The site on this MazF family transcriptional regulator poses a problem of mixed chemistry. Its helices, strand and loops interleave nonpolar side chains with acidic, basic and amide groups, so a binder must cover hydrophobic surface without leaving buried polar groups unpaired. The binder is a 118-residue nanobody, and numbering runs sequentially along each chain rather than following an antibody scheme. All structures are modelled, and every effect on binding is a prediction drawn from them, not a measurement.

Target sequence: MKGKIVLIPFPFTDLKTVKKRPALVILEREHDVTVAFISSKIPDHLDKYTVVINKEHLEFKLTGLKVDSTIYLDKLSTVKKDLISGEIGEIGSLLRMQINERLKKIFLL

Starting design: QVQLVETGGGLVQPGGSLKLSCAASGSISGFLLVGWYRQAPGKQRELVATMDYEDITYSEDSVKGRFTISRDNAKNTVYLQMNSLKPEDTAVYYCNAQILGKRSKSYWGQGTQVTVSS

Co-folded model of the target and the binder:
């Protein structure tokens, strides 16, 4: 599942919410995944913690996202796999290079 | 509205080098992604190389190790250094920039011809 974009309930503690949000799977375990938050909010300024994907990005259609979106690589949650309501797409080679390099920088101790 | 102008194309022998420039009409520090694309006659436009706002680069396999994307924010210019040129690199090269903001816009230059011929 790593690199898949999935739909999960928001907030992640209640399956009965009517809102589902996209999230990027960055880690997979037997019963849960760790995901990075995705939002339709576009930041006012750029930093290393975010990756903005607009509709003109080469890989936008592959992601399954519907609108310009921001991946927040510093906003992670671990959720049970049964909270995943579907897979909508995935990141391609360009985004994988981008995101992997950002994750290295962000989580270097 | 951002305008992009490519320069530096020309005729070069196989094994030669060229450096392309893409001058922007405004600041490039706010660009999400800048890149070079190319289109050979009768073929579709293809990605060559990109650079994001954290200077993370990506290059297609066919040019990896030979082409290097770079930028100079003070000059509002993006570059493509092309080394070890081959006849199959012959194409019109286009600069592309994607900007930050609620306006999802991609800006293209008019292109510069690169011809690699003996």
């Amino acid at each position: 599942m790593k690199g898949k974009i999935v739909l999960i309930p928001f907030p992640f503690t209640d399956l009965k919410t009517v809102k589902k949000r996209p999230a990027l799977v960055i880690l997979e375990r037997e019963h849960d995944v760790t995901v990075a938050f995705i939002s339709s909010k576009i930041p006012d300024h750029l930093d290393k913690y975010t990756v903005v994907i607009n509709k003109e990005h080469l890989e936008f259609k592959l992601t399954g996202l519907k609108v310009d979106s921001t991946i927040y690589l510093d906003k992670l949650s671990t959720v049970k796999k049964d909270l995943i309501s579907g897979e909508i797409g995935e990141i391609g080679s360009l985004l994988r290079m981008q995101i992997n390099e950002r994750l290295k920088k962000i989580f270097l101790l | 509205q951002v305008q992009l102008v490519e320069t530096g194309g020309g005729l070069v022998q196989p094994g030669g080098s060229l450096k392309l420039s893409c001058a922007a009409s405004g600041s490039i520090s706010g660009f999400l992604l800048v890149g070079w694309y190319r289109q050979a006659p009768g073929k579709q436009r293809e990605l060559v190389a990109t650079m994001d706002y954290e200077d993370i680069t990506y290059s297609e396999d066919s040019v990896k190790g030979r082409f290097t994307i770079s930028r100079d924010n003070a000059k509002n210019t993006v570059y493509l250094q092309m080394n070890s040129l081959k006849p199959e690199d012959t194409a019109v090269y286009y600069c592309n920039a994607q900007i930050l903001g609620k306006r999802s816009k991609s800006y293209w230059g008019q292109g510069t011809q690169v011809t690699v011929s003996s």

At the start, binder Leu32 and Leu100 rest on target Leu46 and Val52. Binder CDR2 lies along the target's helical face from Ser93 to Arg102, where binder Asp52 hydrogen-bonds to target Gln98 and forms a salt bridge with Arg102. This is the first working design, and all edits are made in the binder.

## Trial 1: L33F

With L33F in place, the binder is predicted to bind worse. Binder Leu33, in CDR1, only grazes target His57, yet the phenylalanine variant cannot be placed reliably on the target. The rigid ring may need more room than this position offers, although there are no new contacts to confirm it. Leucine stays.

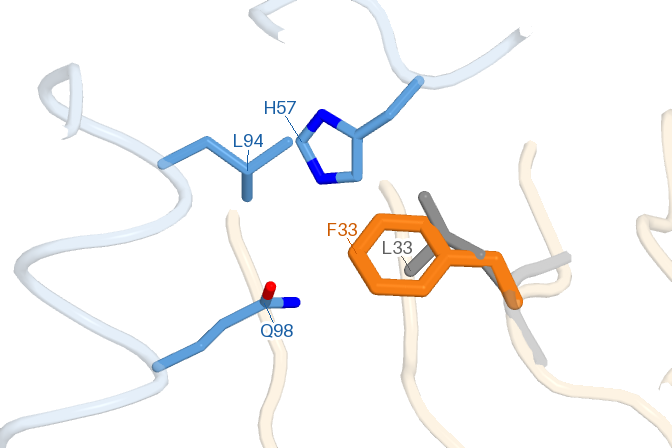
L33F is shown with the old side chain in gray, the new one in orange, and target His57, Leu94 and Gln98 in blue. Throughout, dashed lines are the polar contacts of just the one model drawn; the discussion ignores those that don't recur across predictions.

## Trial 2: G30R+Q98N+L100Y

The computed effect of G30R+Q98N+L100Y is favorable. In CDR3, the shorter Asn98 hydrogen-bonds to target Asn54, which glutamine merely brushed. Binder Tyr100 keeps target Leu46, exchanges Val52 for Ile42 and hydrogen-bonds to the Pro43 backbone. Binder position 30 remains peripheral, shifting from target Leu46 to Asp44.

Nearby, binder Leu32 and Ser104 also engage target Asn54, and binder Leu33 settles against target His57. A closer fit to these loops may explain the gain, but no single edit can be credited. All three enter the working design.

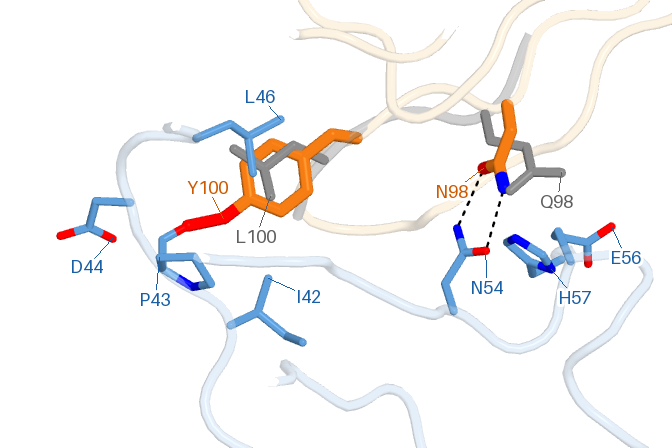
L100Y and Q98N are shown with target Ile42, Pro43, Leu46 and Asn54.

## Trial 3: G101I

G101I yields a binder expected to grip the target less firmly than the working design. Neither residue makes a lasting target contact, but neighboring Tyr100 loses target Leu46 and its bond to Pro43, and binder Leu33 leaves target His57. Glycine may permit a CDR3 backbone shape that β-branched isoleucine resists. The edit is dropped.

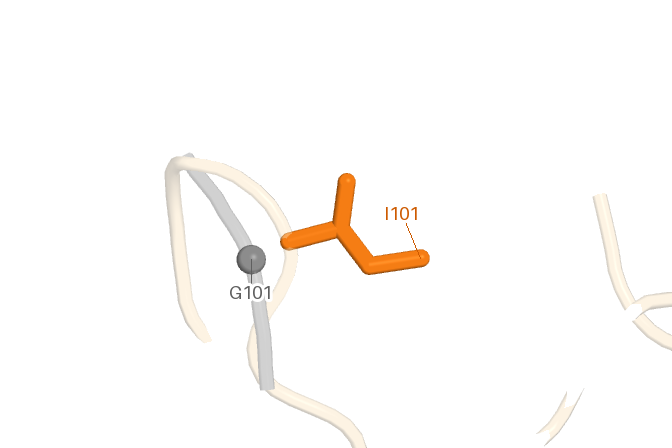
G101I is shown, with no target residue near enough to draw.

## Trial 4: E54R

Set against the working design, the E54R variant is far inferior in predicted binding. Binder Glu54, in CDR2, lies against target Asp47, Lys48 and Arg102, whereas the arginine variant has no dependable binding geometry. Reversing the charge beside a lysine and an arginine plausibly turns attraction into repulsion. Glutamate is kept.

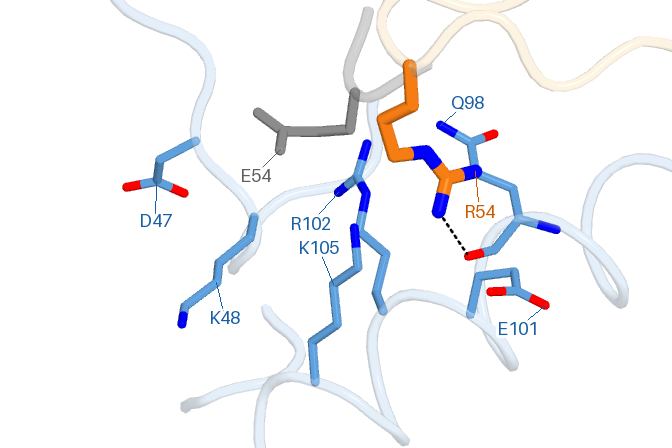
E54R is shown with target Asp47, Lys48, Arg102 and Lys105.

## Trial 5: L32F

In the model, L32F appears to compromise binding. Like leucine, binder Phe32 contacts target Leu46, Val52 and Asn54, but its surroundings shift. Binder Tyr100 and Ser106 gain interactions, while binder Asn98, Leu33 and Glu54 lose theirs with target Asn54, His57 and Asp47, respectively. The larger ring may fit only by displacing its neighbors, and it is not adopted.

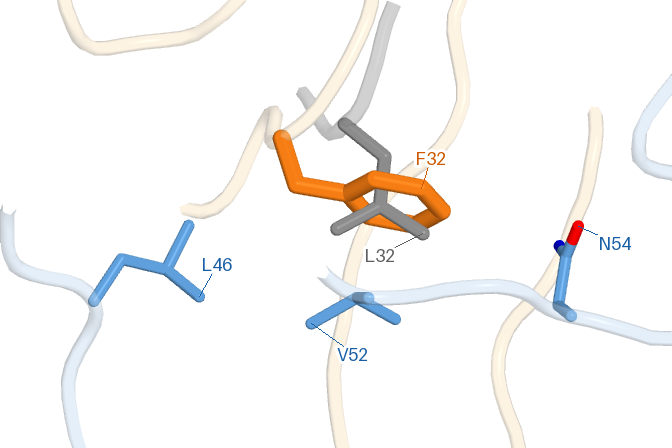
L32F is shown with target Leu46, Val52 and Asn54.

## Trial 6: Y100E

With Y100E in place, predicted binding is far worse. Binder Tyr100 covers target Ile42 and Leu46 and bonds to the Pro43 backbone, whereas glutamate holds no stable contact. Binder Leu32 also slips from target Leu46 and Asn54. A carboxylate probably suits this nonpolar patch poorly, being costly to strip of water and close to target Asp44. Tyrosine remains.

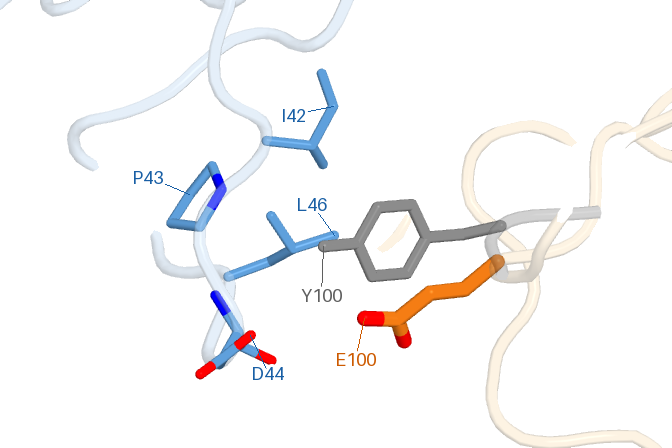
Y100E is shown with target Ile42, Pro43, Asp44 and Leu46.

## Trial 7: L32Q

The modelled effect of L32Q is strongly unfavorable. Binder Gln32 keeps target Val52 and hydrogen-bonds to Asn54 but gives up Leu46, and binder Leu33 parts from target His57. The new bond apparently cannot repay the lost hydrophobic packing and the cost of burying an amide. The edit is discarded.

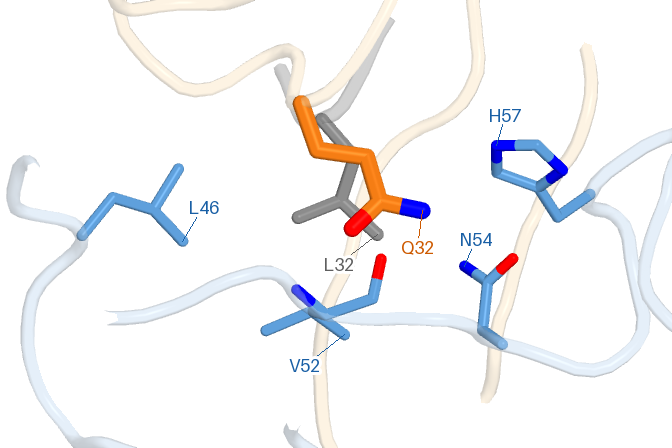
L32Q is shown with target Leu46, Val52, Asn54 and His57.

## Trial 8: L32I+T50N+Y58E

L32I+T50N+Y58E gives a binder predicted to hold the target less firmly. Binder Ile32, branched closer to its backbone, no longer reaches target Leu46. Binder Glu58 loses target Ser93 and brings a charged side chain against nonpolar Leu94 and Met97, while binder position 50 skims target Leu94 as before. Either the altered shape or the charge could be responsible, and their effects cannot be separated. None of the edits is retained.

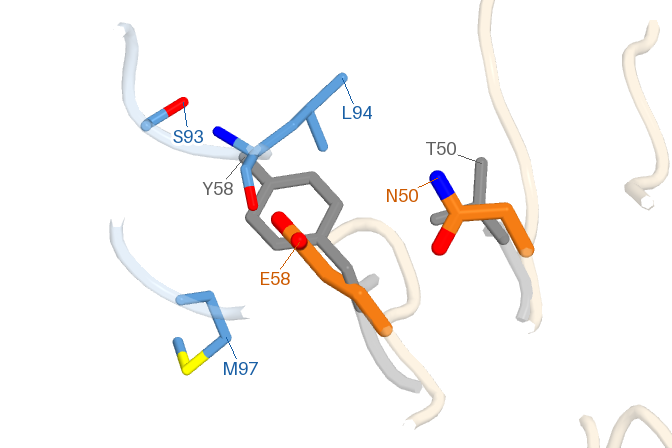
Y58E and T50N are shown with target Ser93, Leu94 and Met97.

## Trial 9: Y53N+N98Q+K105R

The Y53N+N98Q+K105R variant is about equal to the working design in computed binding. Binder Asn53 keeps target Leu46 and hydrogen-bonds to Arg102, but loses Asp47 and the bond to the target's Thr50 backbone. Binder Gln98 forfeits the bond to target Asn54, and binder position 105 stays at the fringe of target Glu56. New contacts from binder Ile56 to target Met97 and from binder Ser106 to target Glu56 may offset the losses. The working design is unchanged.

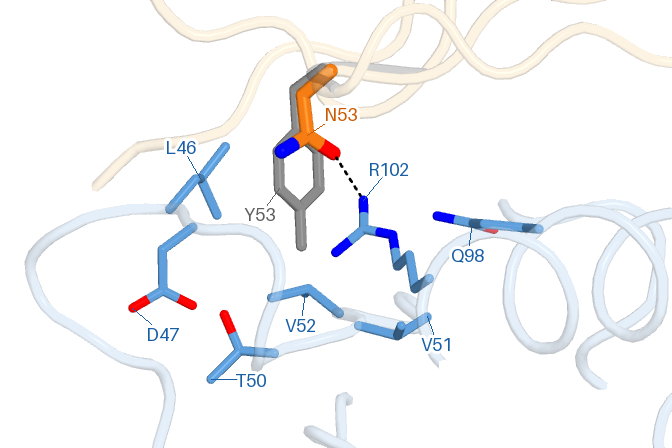
Y53N is shown with target Leu46, Asp47, Thr50 and Arg102.

## Trial 10: L33I+T57L+S104N

L33I+T57L+S104N appears to compromise modelled binding severely. Beforehand, binder Leu33 rests on target His57, binder Ser104 hydrogen-bonds to target Asn54, and binder Thr57 scarcely reaches target Met97. Afterward, no trustworthy arrangement of the complex emerges. A disturbed fit around target Asn54 and His57 is possible, but the cause cannot be assigned to one edit. All are set aside.

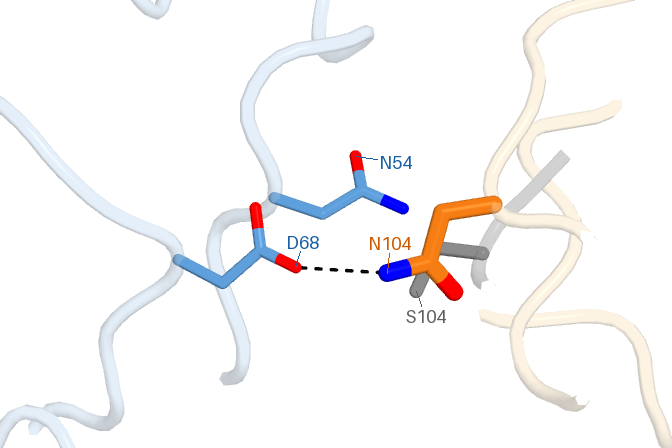
S104N is shown with target Asn54 and Asp68.

## Trial 11: V34I

With V34I in place, the binder is expected to bind better. This CDR1 position has no persistent target contact in either form, so the effect is probably indirect, with the added carbon adjusting the packing beneath the loops. Binder Leu33 gains target Leu94, binder Ile56 trades target Arg102 for Met97, and binder Tyr100 now bonds to the backbone of target Asp44. V34I joins the working design.

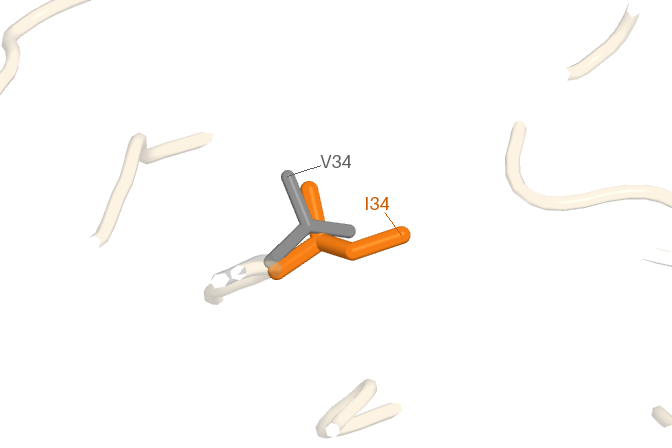
V34I is shown, with no target residue within drawing range.

## Trial 12: L32F

On the new working design, L32F is predicted to be strongly unfavorable. Binder Phe32 keeps target Val52 and Asn54 but this time loses Leu46, while binder Leu33 separates from target His57 and Leu94. A setback on both backgrounds suggests that shape matters here as well as hydrophobicity. Leucine is kept.

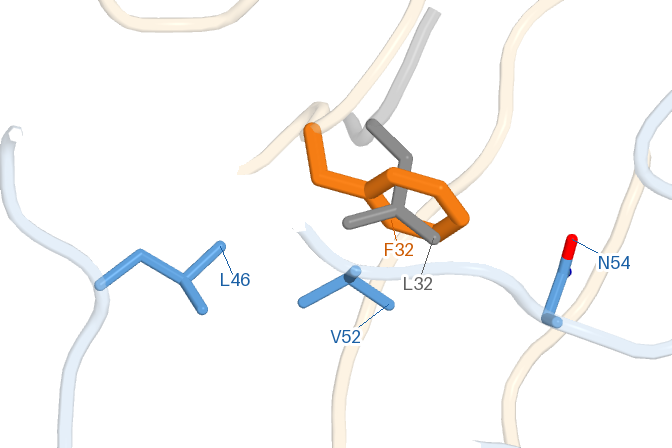
L32F is shown beside target Leu46, Val52 and Asn54.

## Trial 13: I56V

I56V yields a binder expected to grip about as firmly as the working design. Both residues at this CDR2 position lie against target Met97 and Glu101, so the extra carbon of isoleucine seems dispensable. With no clear gain, Ile56 remains in the binder.

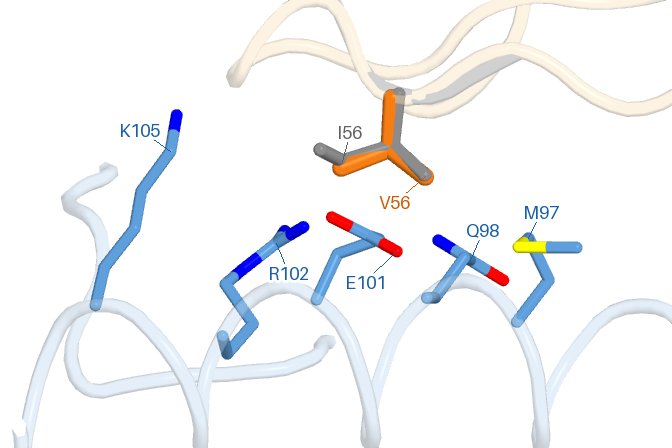
I56V is shown with target Met97, Glu101 and Arg102.

## Trial 14: L32Y

Compared with the working design, the L32Y variant is far inferior in computed binding. Where leucine nestles among target Leu46, Val52 and Asn54, tyrosine leaves the binder without a reliable placement. It plausibly combines the bulk of phenylalanine with the burden of burying a polar group. The edit is dropped.

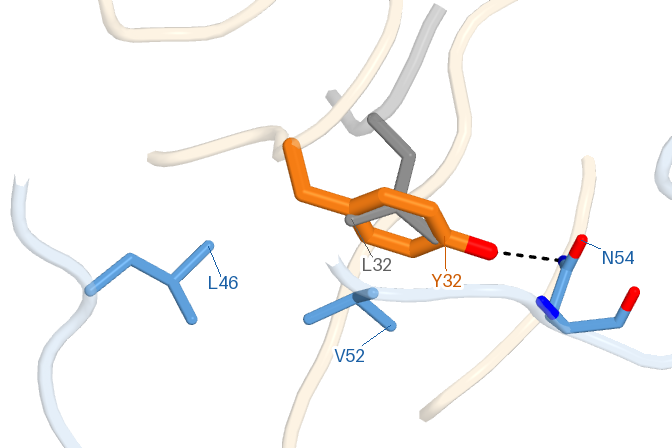
L32Y is shown with target Leu46, Val52 and Asn54.

## Trial 15: Y100L

In the model, Y100L appears roughly neutral. The restored binder Leu100 still covers target Ile42 and Leu46. Its side chain cannot bond to the target's Asp44 backbone, but binder Arg30 now does. Together with Y100E, this suggests that nonpolar coverage matters more here than the ring or its hydroxyl. Tyrosine stays in the working design.

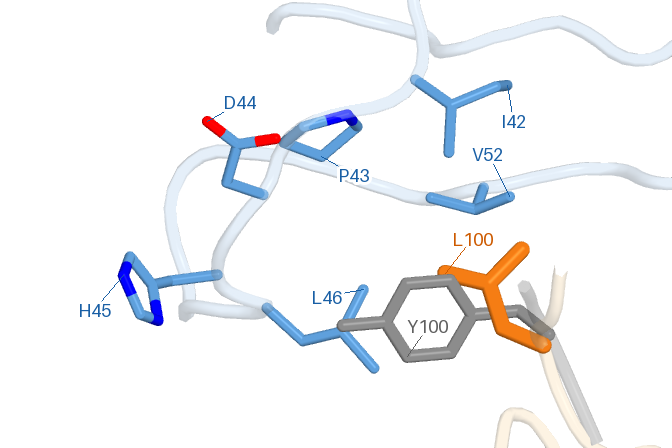
Y100L is shown with target Ile42, Asp44 and Leu46.

## Trial 16: Y53S

With Y53S in place, predicted binding is about the same. Binder Tyr53 lies on target Leu46 and Asp47 and hydrogen-bonds to Arg102 and the target's Thr50 backbone, whereas serine only grazes Leu46 and Arg102. Binder Ile56 regains target Arg102, but the contacts do not explain why so large a loss is tolerated. The edit is not carried forward.

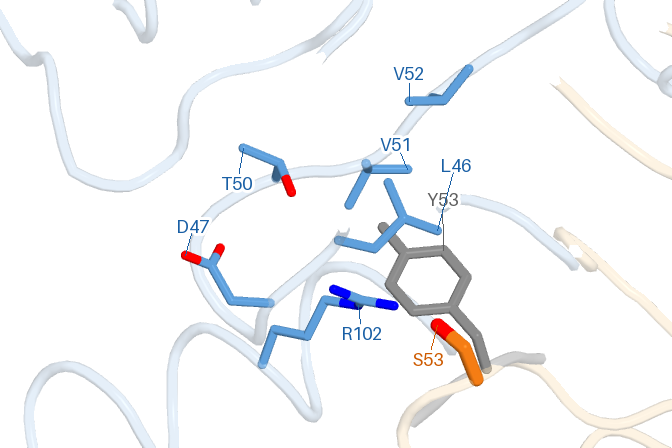
Y53S is shown with target Leu46, Asp47, Thr50 and Arg102.

## Trial 17: E54D+T57G+S106D

The computed effect of E54D+T57G+S106D is strongly unfavorable. Binder Asp54 keeps its charge but hardly reaches target Lys48 and Arg102. Binder Gly57 loses a glancing contact with target Met97 and may loosen CDR2. Binder Asp106 draws away from target Glu56, perhaps through repulsion. The bond from binder Asp52 to target Gln98 also disappears, as does the contact of binder Leu32 with target Leu46. Any of the edits could contribute, and none is kept.

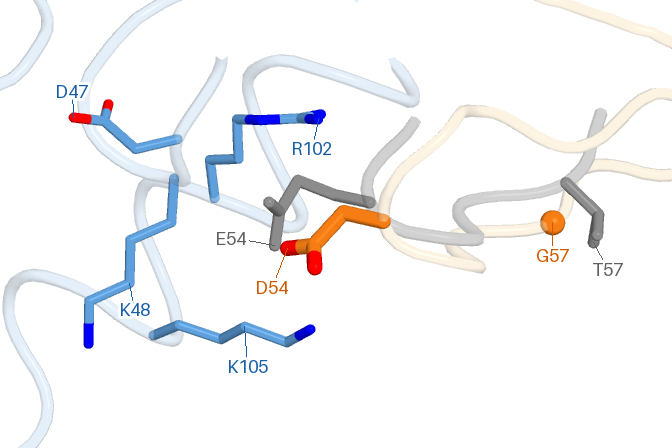
E54D and T57G are shown with target Asp47, Lys48, Arg102 and Lys105.

## Final design and site preferences

The best design overall carries G30R+V34I+Q98N+L100Y. It is predicted to bind far better than the starting design, with moderate confidence in the modelled interface.

Final design: QVQLVETGGGLVQPGGSLKLSCAASGSISRFLLIGWYRQAPGKQRELVATMDYEDITYSEDSVKGRFTISRDNAKNTVYLQMNSLKPEDTAVYYCNANIYGKRSKSYWGQGTQVTVSS

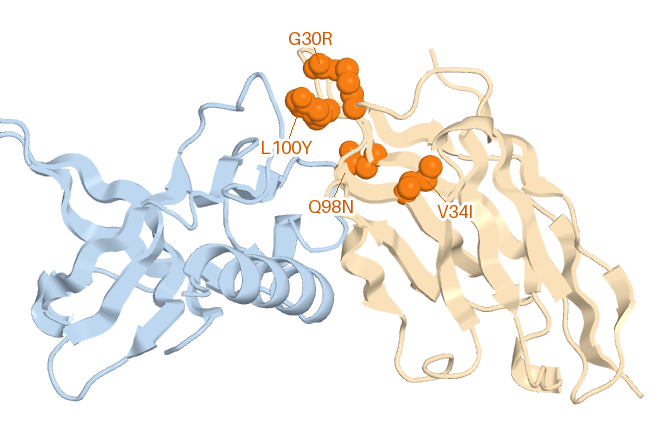
The final complex is shown with the target in pale blue, the binder in pale orange, and side chains that differ from the start as orange spheres.

The predictions favor well-fitted nonpolar coverage of target Ile42, Leu46 and Val52, with leucine at binder position 32 and either tyrosine or leucine at 100. They also favor acidic binder residues facing target Lys48 and Arg102, namely Glu54 and Asp52, although the latter is supported by its contacts alone. Binder Leu33 and Tyr58 cover target Leu94, and the small polar Asn98 and Ser104 supply hydrogen bonds to target Asn54. Behind the interface, binder Ile34 and Gly101 are preferred, probably for their influence on loop shape.

Binder positions 53 and 56 tolerate the smaller side chains tried. The changes that the predictions advise against are aromatic or polar residues at 32, phenylalanine at 33, a positive charge at 54, a negative charge at 100 and a bulky, branched side chain at 101.